Client: How does a binder grip a site where greasy side chains lie among long, charged ones? That is the problem on this bacteriocin immunity protein from Companilactobacillus, and my starting point is a nanobody.

Target sequence: MKYNKETADKILKLTNECLDDPEISSDEKLNSLLGELNQKVKYQKRFKNSTGLRKQVGKYVRKHGFQMPQKLSDLLEALSEANANSGSKRNWLSGFQN

Starting nanobody: QVQLVESGGGLVQAGGSLRLSCAASGNTSGVEGAGWYRQTPGSQRELVATIANVFAKKAGNTNYVDSVKGRFTISGDNAKNTVYLQMSSLKPEDTAVYYCNLLLFSGSPYGIKVYWGQGTQVTVSS

In silico complex, binder last:
């Protein structure tokens, strides 16, 4: 199912913020996947490689002090929200520490 | 939710040994890696050691900061959901608050969570 315009625009905005951030974009594999995400959402209005993206974000986070950049966190939330509108309830983002 | 509790810190003489423990409780499904970091006042938190797939049947690669190689060993115990840092040949410059962390894939296909402990003090006297 394709993203509607509002969802696609939000994802594109967040993706470009990540691509424009030198700390994030200096990781070659993550930058390549963010570029693929940009292209797929821009021209196809959907992105299905959630496993690949999550894997590379995880590797990035481990290499960078186990710190999740807010821009990446916001992007992942937007993607999860876009997919969760297929009928699932979710409260899965952010490290909730009790 | 995952909670991390560090233990095993304390005061030790130079040349001594300590084992730090980081016990994870809650839903630890999807753990992809763990680390130990340390911090002194006025400094950034420094990497000490990381381990991929810490609770898998065979854990993955380990990495260490150069200053601890040969002296510190990171490991995990899947049965106890606990990450360890075995520290040997301790030096005064190892004095710091030590923090553990876990990275988990959880929830949606994009879900990534990082949990940090509250830290345990290690003090190495000359």
């Amino acid at each position: 199912m394709k993203y509607n315009k509002e969802t696609a625009d939000k994802i594109l905005k967040l993706t470009n913020e990540c691509l424009d951030d030198p700390e994030i974009s200096s990781d070659e594999k993550l930058n390549s996947l963010l570029g693929e995400l940009n292209q797929k959402v821009k021209y196809q209005k959907r992105f299905k490689n959630s496993t690949g993206l999550r894997k590379q974000v995880g590797k990035y986070v481990r290499k960078h002090g186990f710190q999740m950049p807010q821009k990446l966190s916001d992007l992942l939330e937007a993607l999860s929200e876009a997919n969760a509108n297929s009928g699932s309830k979710r409260n899965w983002l952010s490290g909730f520490q009790n | 939710q995952v909670q991390l509790v560090e233990s095993g810190g304390g005061l030790v003489q130079a040349g001594g040994s300590l084992r730090l423990s980081c016990a994870a409780s809650g839903n630890t499904s999807g753990v992809e890696g763990a680390g130990w970091y340390r911090q002194t006042p006025g400094s950034q938190r420094e990497l000490v050691a990381t381990i991929a797939n810490v609770f898998a049947k065979k854990a993955g690669n380990t990495n260490y900061v150069d200053s601890v190689k040969g002296r510190f060993t990171i490991s995990g115990d899947n049965a106890k959901n606990t990450v360890y840092l075995q520290m040997s040949s301790l030096k005064p410059e190892d004095t710091a608050v030590y923090y553990c962390n876990l990275l988990l894939f959880s929830g949606s296909p994009y879900g990534i969570k990082v949990y940090w402990g509250q830290g345990t003090q290690v003090t190495v006297s000359s």

Consultant: The site is mostly helical, with neighbouring loops, and covering its hydrocarbon has to be balanced against satisfying its polar groups. Every structure and binding outcome here is a computational estimate, with no measurement behind it. Numbering runs sequentially along each chain, not by an antibody scheme. Each step is compared with the incumbent, the best design so far.

Client: Start with P109→G in the binder's CDR3, where the proline's backbone hydrogen-bonds to target R54. Where is the variant predicted to stand?

Consultant: Behind the incumbent, with no reliable pose. Glycine is far more flexible than proline, so the loop may hold its binding shape less well.

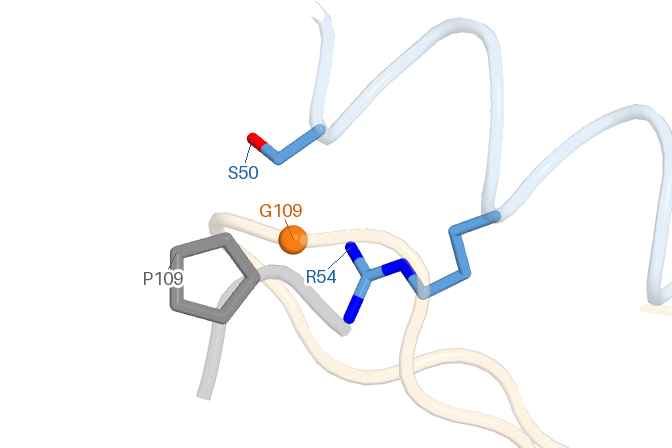
P109→G overlaid on the earlier pose near S50 and R54, with the old side chain gray, the new one orange and target residues blue. These views use one predicted model apiece and draw its polar contacts as dashes; some don't hold up in repeat predictions, and the text doesn't count them.

Client: Next door, Y110 lies against target S50, L53, L76, L79 and S80. Characterise the predicted outcome of Y110→H.

Consultant: Greatly impaired binding, and the model cannot place the binder confidently. A smaller, more polar ring probably suits this leucine-lined pocket poorly.

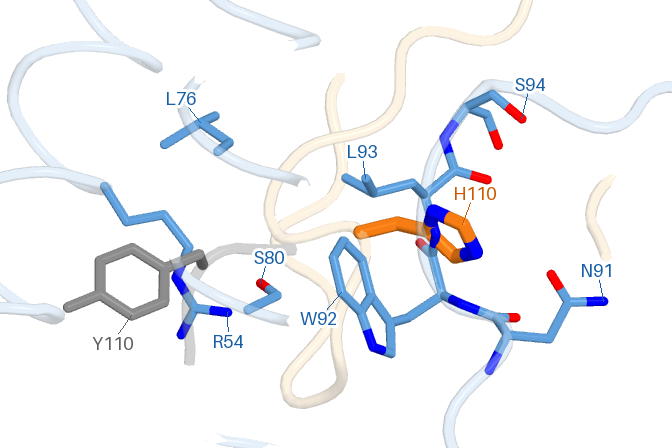
Y110→H overlaid on the earlier pose, with target residues including R54, L76, S80 and W92.

Client: Both mutations in I112→T + Y115→I are in CDR3. I112 touches target R54, V57, M68 and L76, while Y115 has no lasting contact. Does the pair help or harm?

Consultant: It is predicted to harm badly, leaving no dependable pose. Threonine would bring a hydroxyl into a greasy patch, but the two mutations cannot be judged separately.

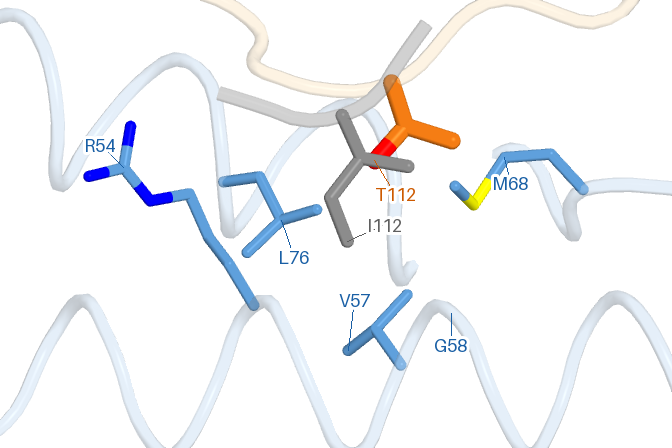
I112→T beside target R54, V57, G58, M68 and L76.

Client: Does Y110→M, replacing that tyrosine among the target's leucines, leave affinity intact?

Consultant: No, predicted affinity drops, and the pose is uncertain. Methionine is hydrophobic but flexible, which suggests that the pocket also wants the shape of a broad, rigid ring.

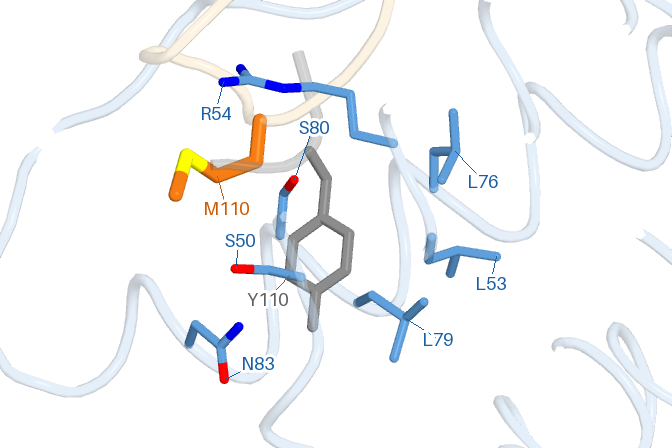
Y110→M overlaid on the earlier pose among target S50, L53, L76, L79, S80 and N83.

Client: F105, in CDR3, rests on target R54, K55 and G58. Does F105→D make a better binder?

Consultant: Yes, in the prediction, and it becomes the incumbent. D105 forms a salt bridge with target R54, and this basic stretch plausibly prefers a carboxylate to a ring. The pose also shifts: binder E32 pairs with target R62, and framework Y37 hydrogen-bonds to the backbone of target G65, although some packing on target F66 is lost.

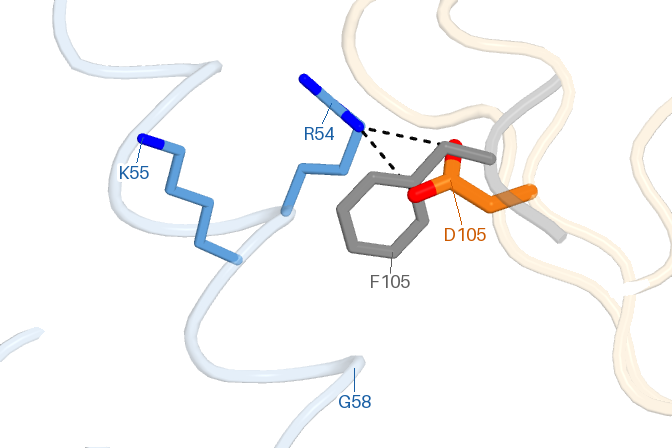
F105→D beside target R54, K55 and G58.

Client: Take A56→G + D105→M. A56, in CDR2, makes no steady contact, and D105 holds that bridge to target R54. Where does this variant stand?

Consultant: Far behind the incumbent, as computed, with no trustworthy pose. Methionine cannot form the bridge, though the glycine might also contribute by loosening CDR2.

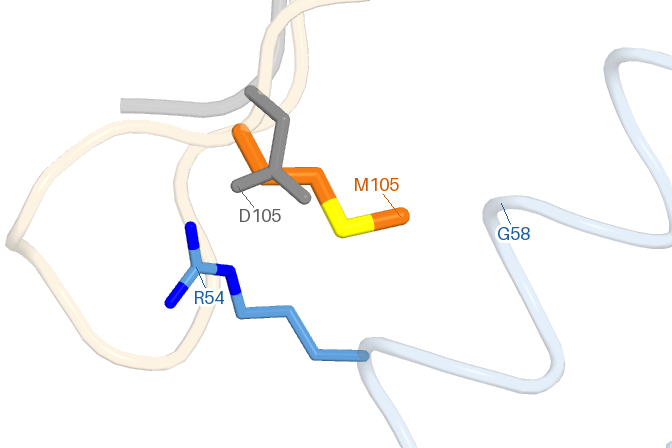
D105→M near target R54 and G58.

Client: In the incumbent, Y110 contacts target S50, L53, L79, S80 and N83. How would you characterise Y110→F?

Consultant: Greatly improved predicted binding, so it is carried forward. F110 keeps those neighbours and adds target F47 and L76, while binder S108 regains a backbone hydrogen bond to target R54. Removing the hydroxyl probably lets the ring settle into the pocket without burying a polar group.

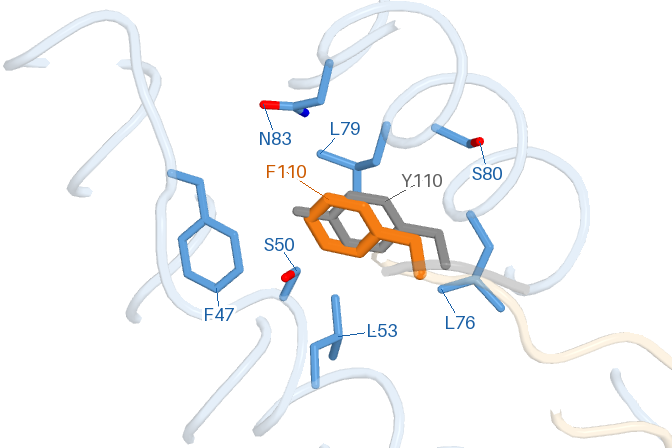
Y110→F among target F47, S50, L53, L76, L79, S80 and N83.

Client: The binder's T50, in CDR2, leans on target F66. Tell me plainly whether T50→Y helps or harms.

Consultant: It harms modelled binding severely. The tyrosine touches target G65 as well as F66, but binder L47 and W116 lose their hold on that loop, and binder K113 loses its salt bridge to target E77. The bulk seems to disturb the fit elsewhere.

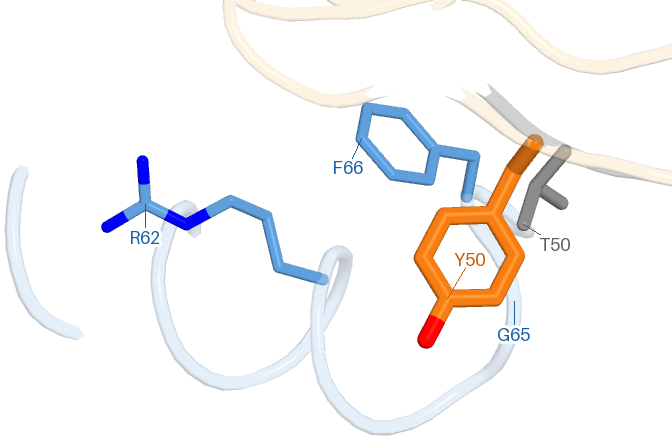
T50→Y near target R62, G65 and F66.

Client: I112 now sits against target R54 and V57. Is affinity intact after I112→D?

Consultant: No, computed affinity falls sharply, and no convincing pose emerges. Even with an arginine nearby, this spot appears to need hydrocarbon, and burying a carboxylate is costly.

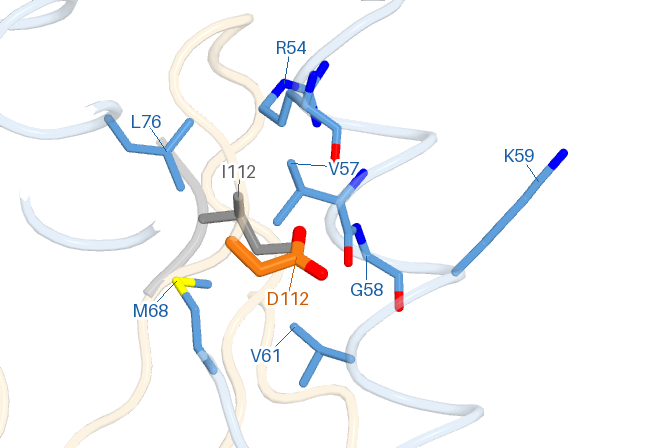
I112→D overlaid on the earlier pose, with target residues including R54, V57, V61, M68 and L76.

Client: E32, in CDR1, has a salt bridge with target R62. Is the binder better with E32→S?

Consultant: No, it is predicted to be much worse. Serine still hydrogen-bonds to R62, but binder S108 loses its bond to target R54, and the bridge from binder K113 to target E77 breaks. Serine may be too small to replace what glutamate offers, whether that is charge or reach.

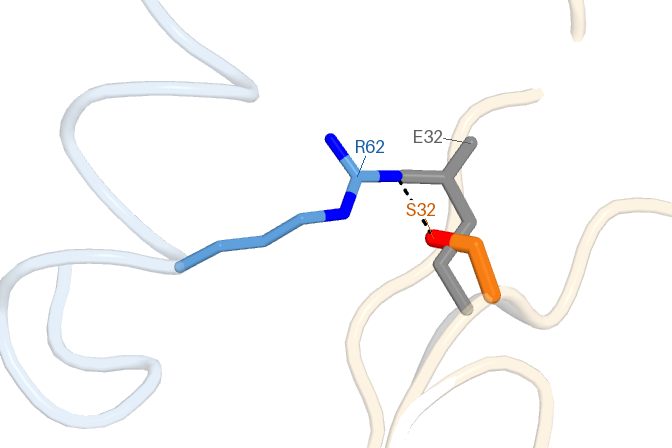
E32→S beside target R62.

Client: L103, in CDR3, touches target V61 and F66. Where does L103→A stand against the incumbent?

Consultant: Ahead in the prediction, and it takes over. Alanine retains only the F66 contact, but binder E32 and A52 now reach F66 too, and binder I112 meets target G58. Despite a few losses elsewhere, the smaller side chain seems to let its neighbours close in.

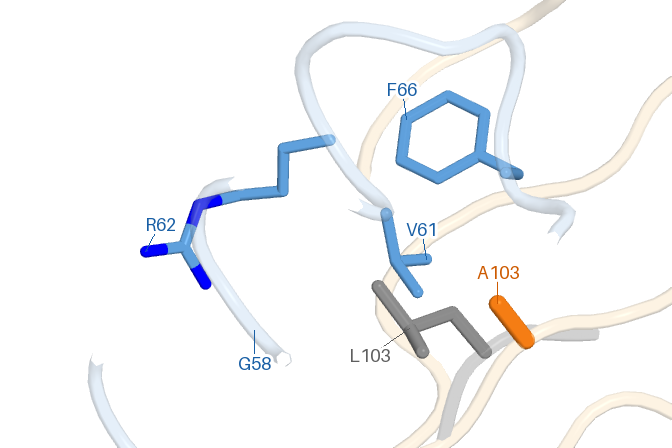
L103→A near target G58, V61, R62 and F66.

Client: D105 both lies against target R54 and pairs with its charge. What is the outcome of D105→P?

Consultant: Strongly impaired binding, by the model. Proline touches R54 without a salt bridge, and binder F110 loses target L76 and S80. Both the missing charge and a constrained backbone could be responsible.

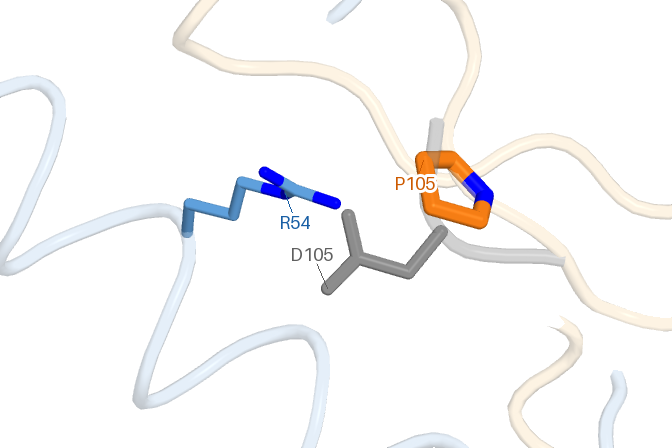
D105→P beside target R54.

Client: G33, in CDR1, only grazes target F66. Does G33→F help or harm?

Consultant: It is expected to harm considerably. The ring contacts target F66, L93 and F96, but in a different pose. The earlier arrangement probably has no room for it.

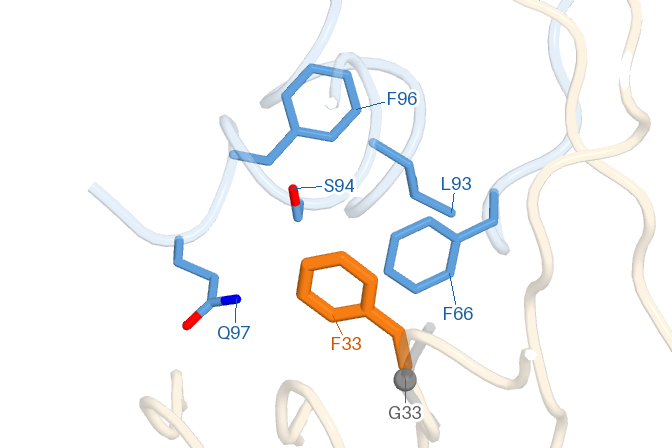
G33→F, with the old binder overlaid on the new pose, near target F66, L93 and F96.

Client: Does D105→M alone, replacing the aspartate paired with target R54, preserve affinity?

Consultant: No, predicted affinity drops steeply. Methionine lies against target R54 and G58, and binder S106 and S108 gain backbone hydrogen bonds to R54, yet these apparently cannot replace the salt bridge. In this design the loss needs no accompanying mutation at A56.

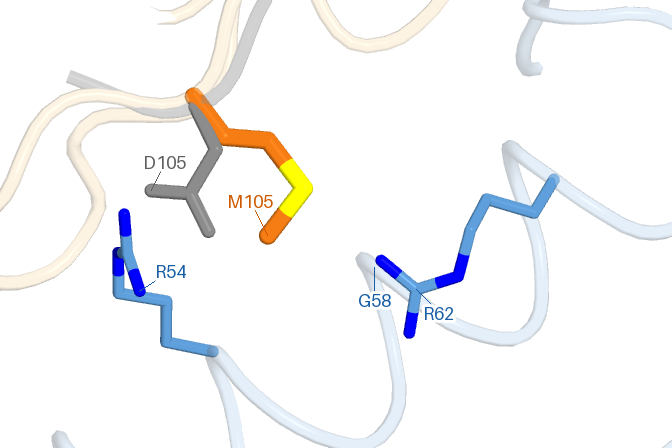
D105→M near target R54, G58 and R62.

Client: A52, in CDR2, contacts target F66. Does A52→E make a better binder?

Consultant: No, it is about the same in the prediction, and the incumbent stays. Glutamate still touches F66 but gains no salt bridge, so the position may simply tolerate either residue.

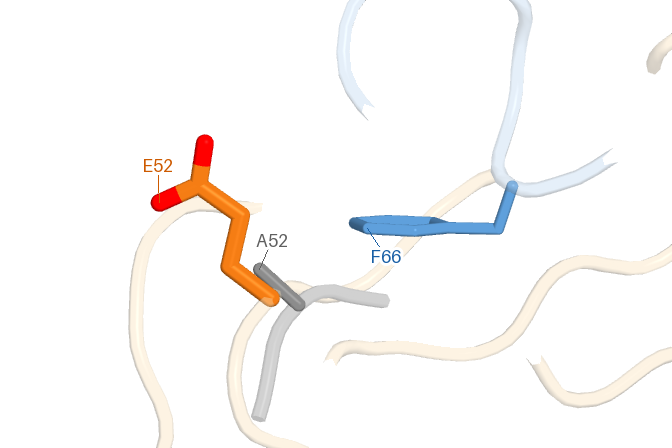
A52→E beside target F66.

Client: Consider E32→L + L102→I. E32 bridges to target R62 and touches F66, while L102, in CDR3, has no consistent contact. Where does the pair stand?

Consultant: It is predicted to come out ahead, and both mutations are kept. L32 lies against target R62 and F66, while I102 just brushes F66. Binder A103 and I112 gain target V61, and I112 also reaches target M68. Leucine may cover the arginine's hydrocarbon stem well enough to make the bridge dispensable, but neither mutation can take sole credit.

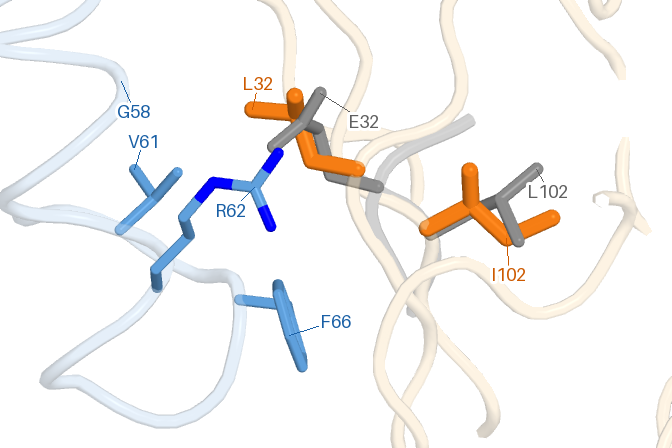
E32→L + L102→I near target G58, V61, R62 and F66.

Client: With L32 against target R62 and F66, and D105 paired with target R54, how would you characterise L32→E + D105→E?

Consultant: Much weaker predicted binding. Both glutamates form salt bridges, E32 with R62 and E105 with R54, but binder A103 and I112 lose target V61, and I112 also loses target G58. The charges may pair at the expense of close packing, though the blame cannot be divided between the mutations.

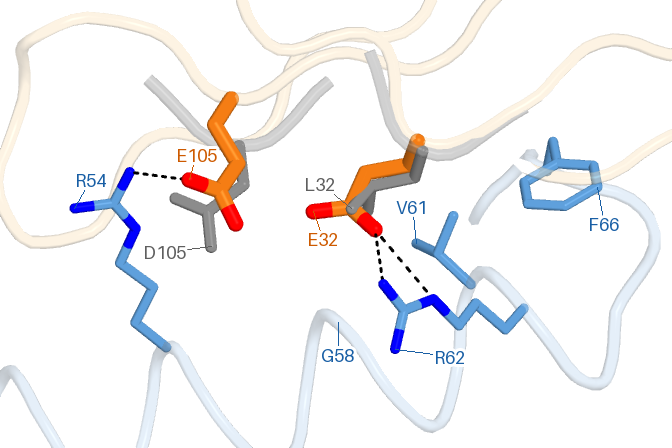
L32→E + D105→E near target R54, G58, V61, R62 and F66.

Client: Which design comes out best overall?

Consultant: The one carrying E32→L + L102→I + L103→A + F105→D + Y110→F. It is predicted to bind far better than the start, with a confidently modelled interface.

Final nanobody: QVQLVESGGGLVQAGGSLRLSCAASGNTSGVLGAGWYRQTPGSQRELVATIANVFAKKAGNTNYVDSVKGRFTISGDNAKNTVYLQMSSLKPEDTAVYYCNIALDSGSPFGIKVYWGQGTQVTVSS

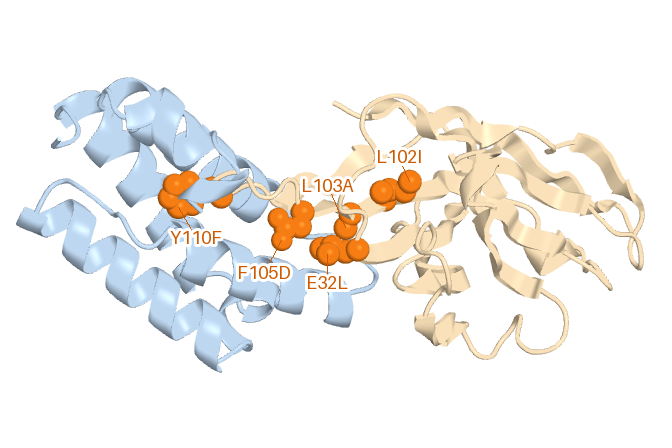
The final complex, with the target pale blue, the binder pale orange and side chains that differ from the start shown as orange spheres.

Client: So what does this target want from a binder?

Consultant: The predictions favor a hydrophobic CDR3 anchor with a well-placed charge beside it. Binder position 110 does best with phenylalanine, filling the pocket around target F47, L53, L76 and L79. Isoleucine at 112 covers target V57, V61 and M68, and aspartate at 105 pairs with target R54. Proline at 109 probably supports the loop.

Around target F66, they favor modest side chains: alanine at binder 103, threonine at 50 and glycine at 33, plus leucine at 32, which is supported only together with isoleucine at 102. Binder Y37 and N101 hydrogen-bond to that target loop's backbone, V114 and W116 rest against it, and K113 pairs with target E77.

They argue against histidine or methionine at binder 110, a charge buried at 112, uncharged replacements for D105, serine at 32, and large rings at 33 or 50. An extra salt bridge is no guarantee of better predicted binding if the surrounding packing loosens.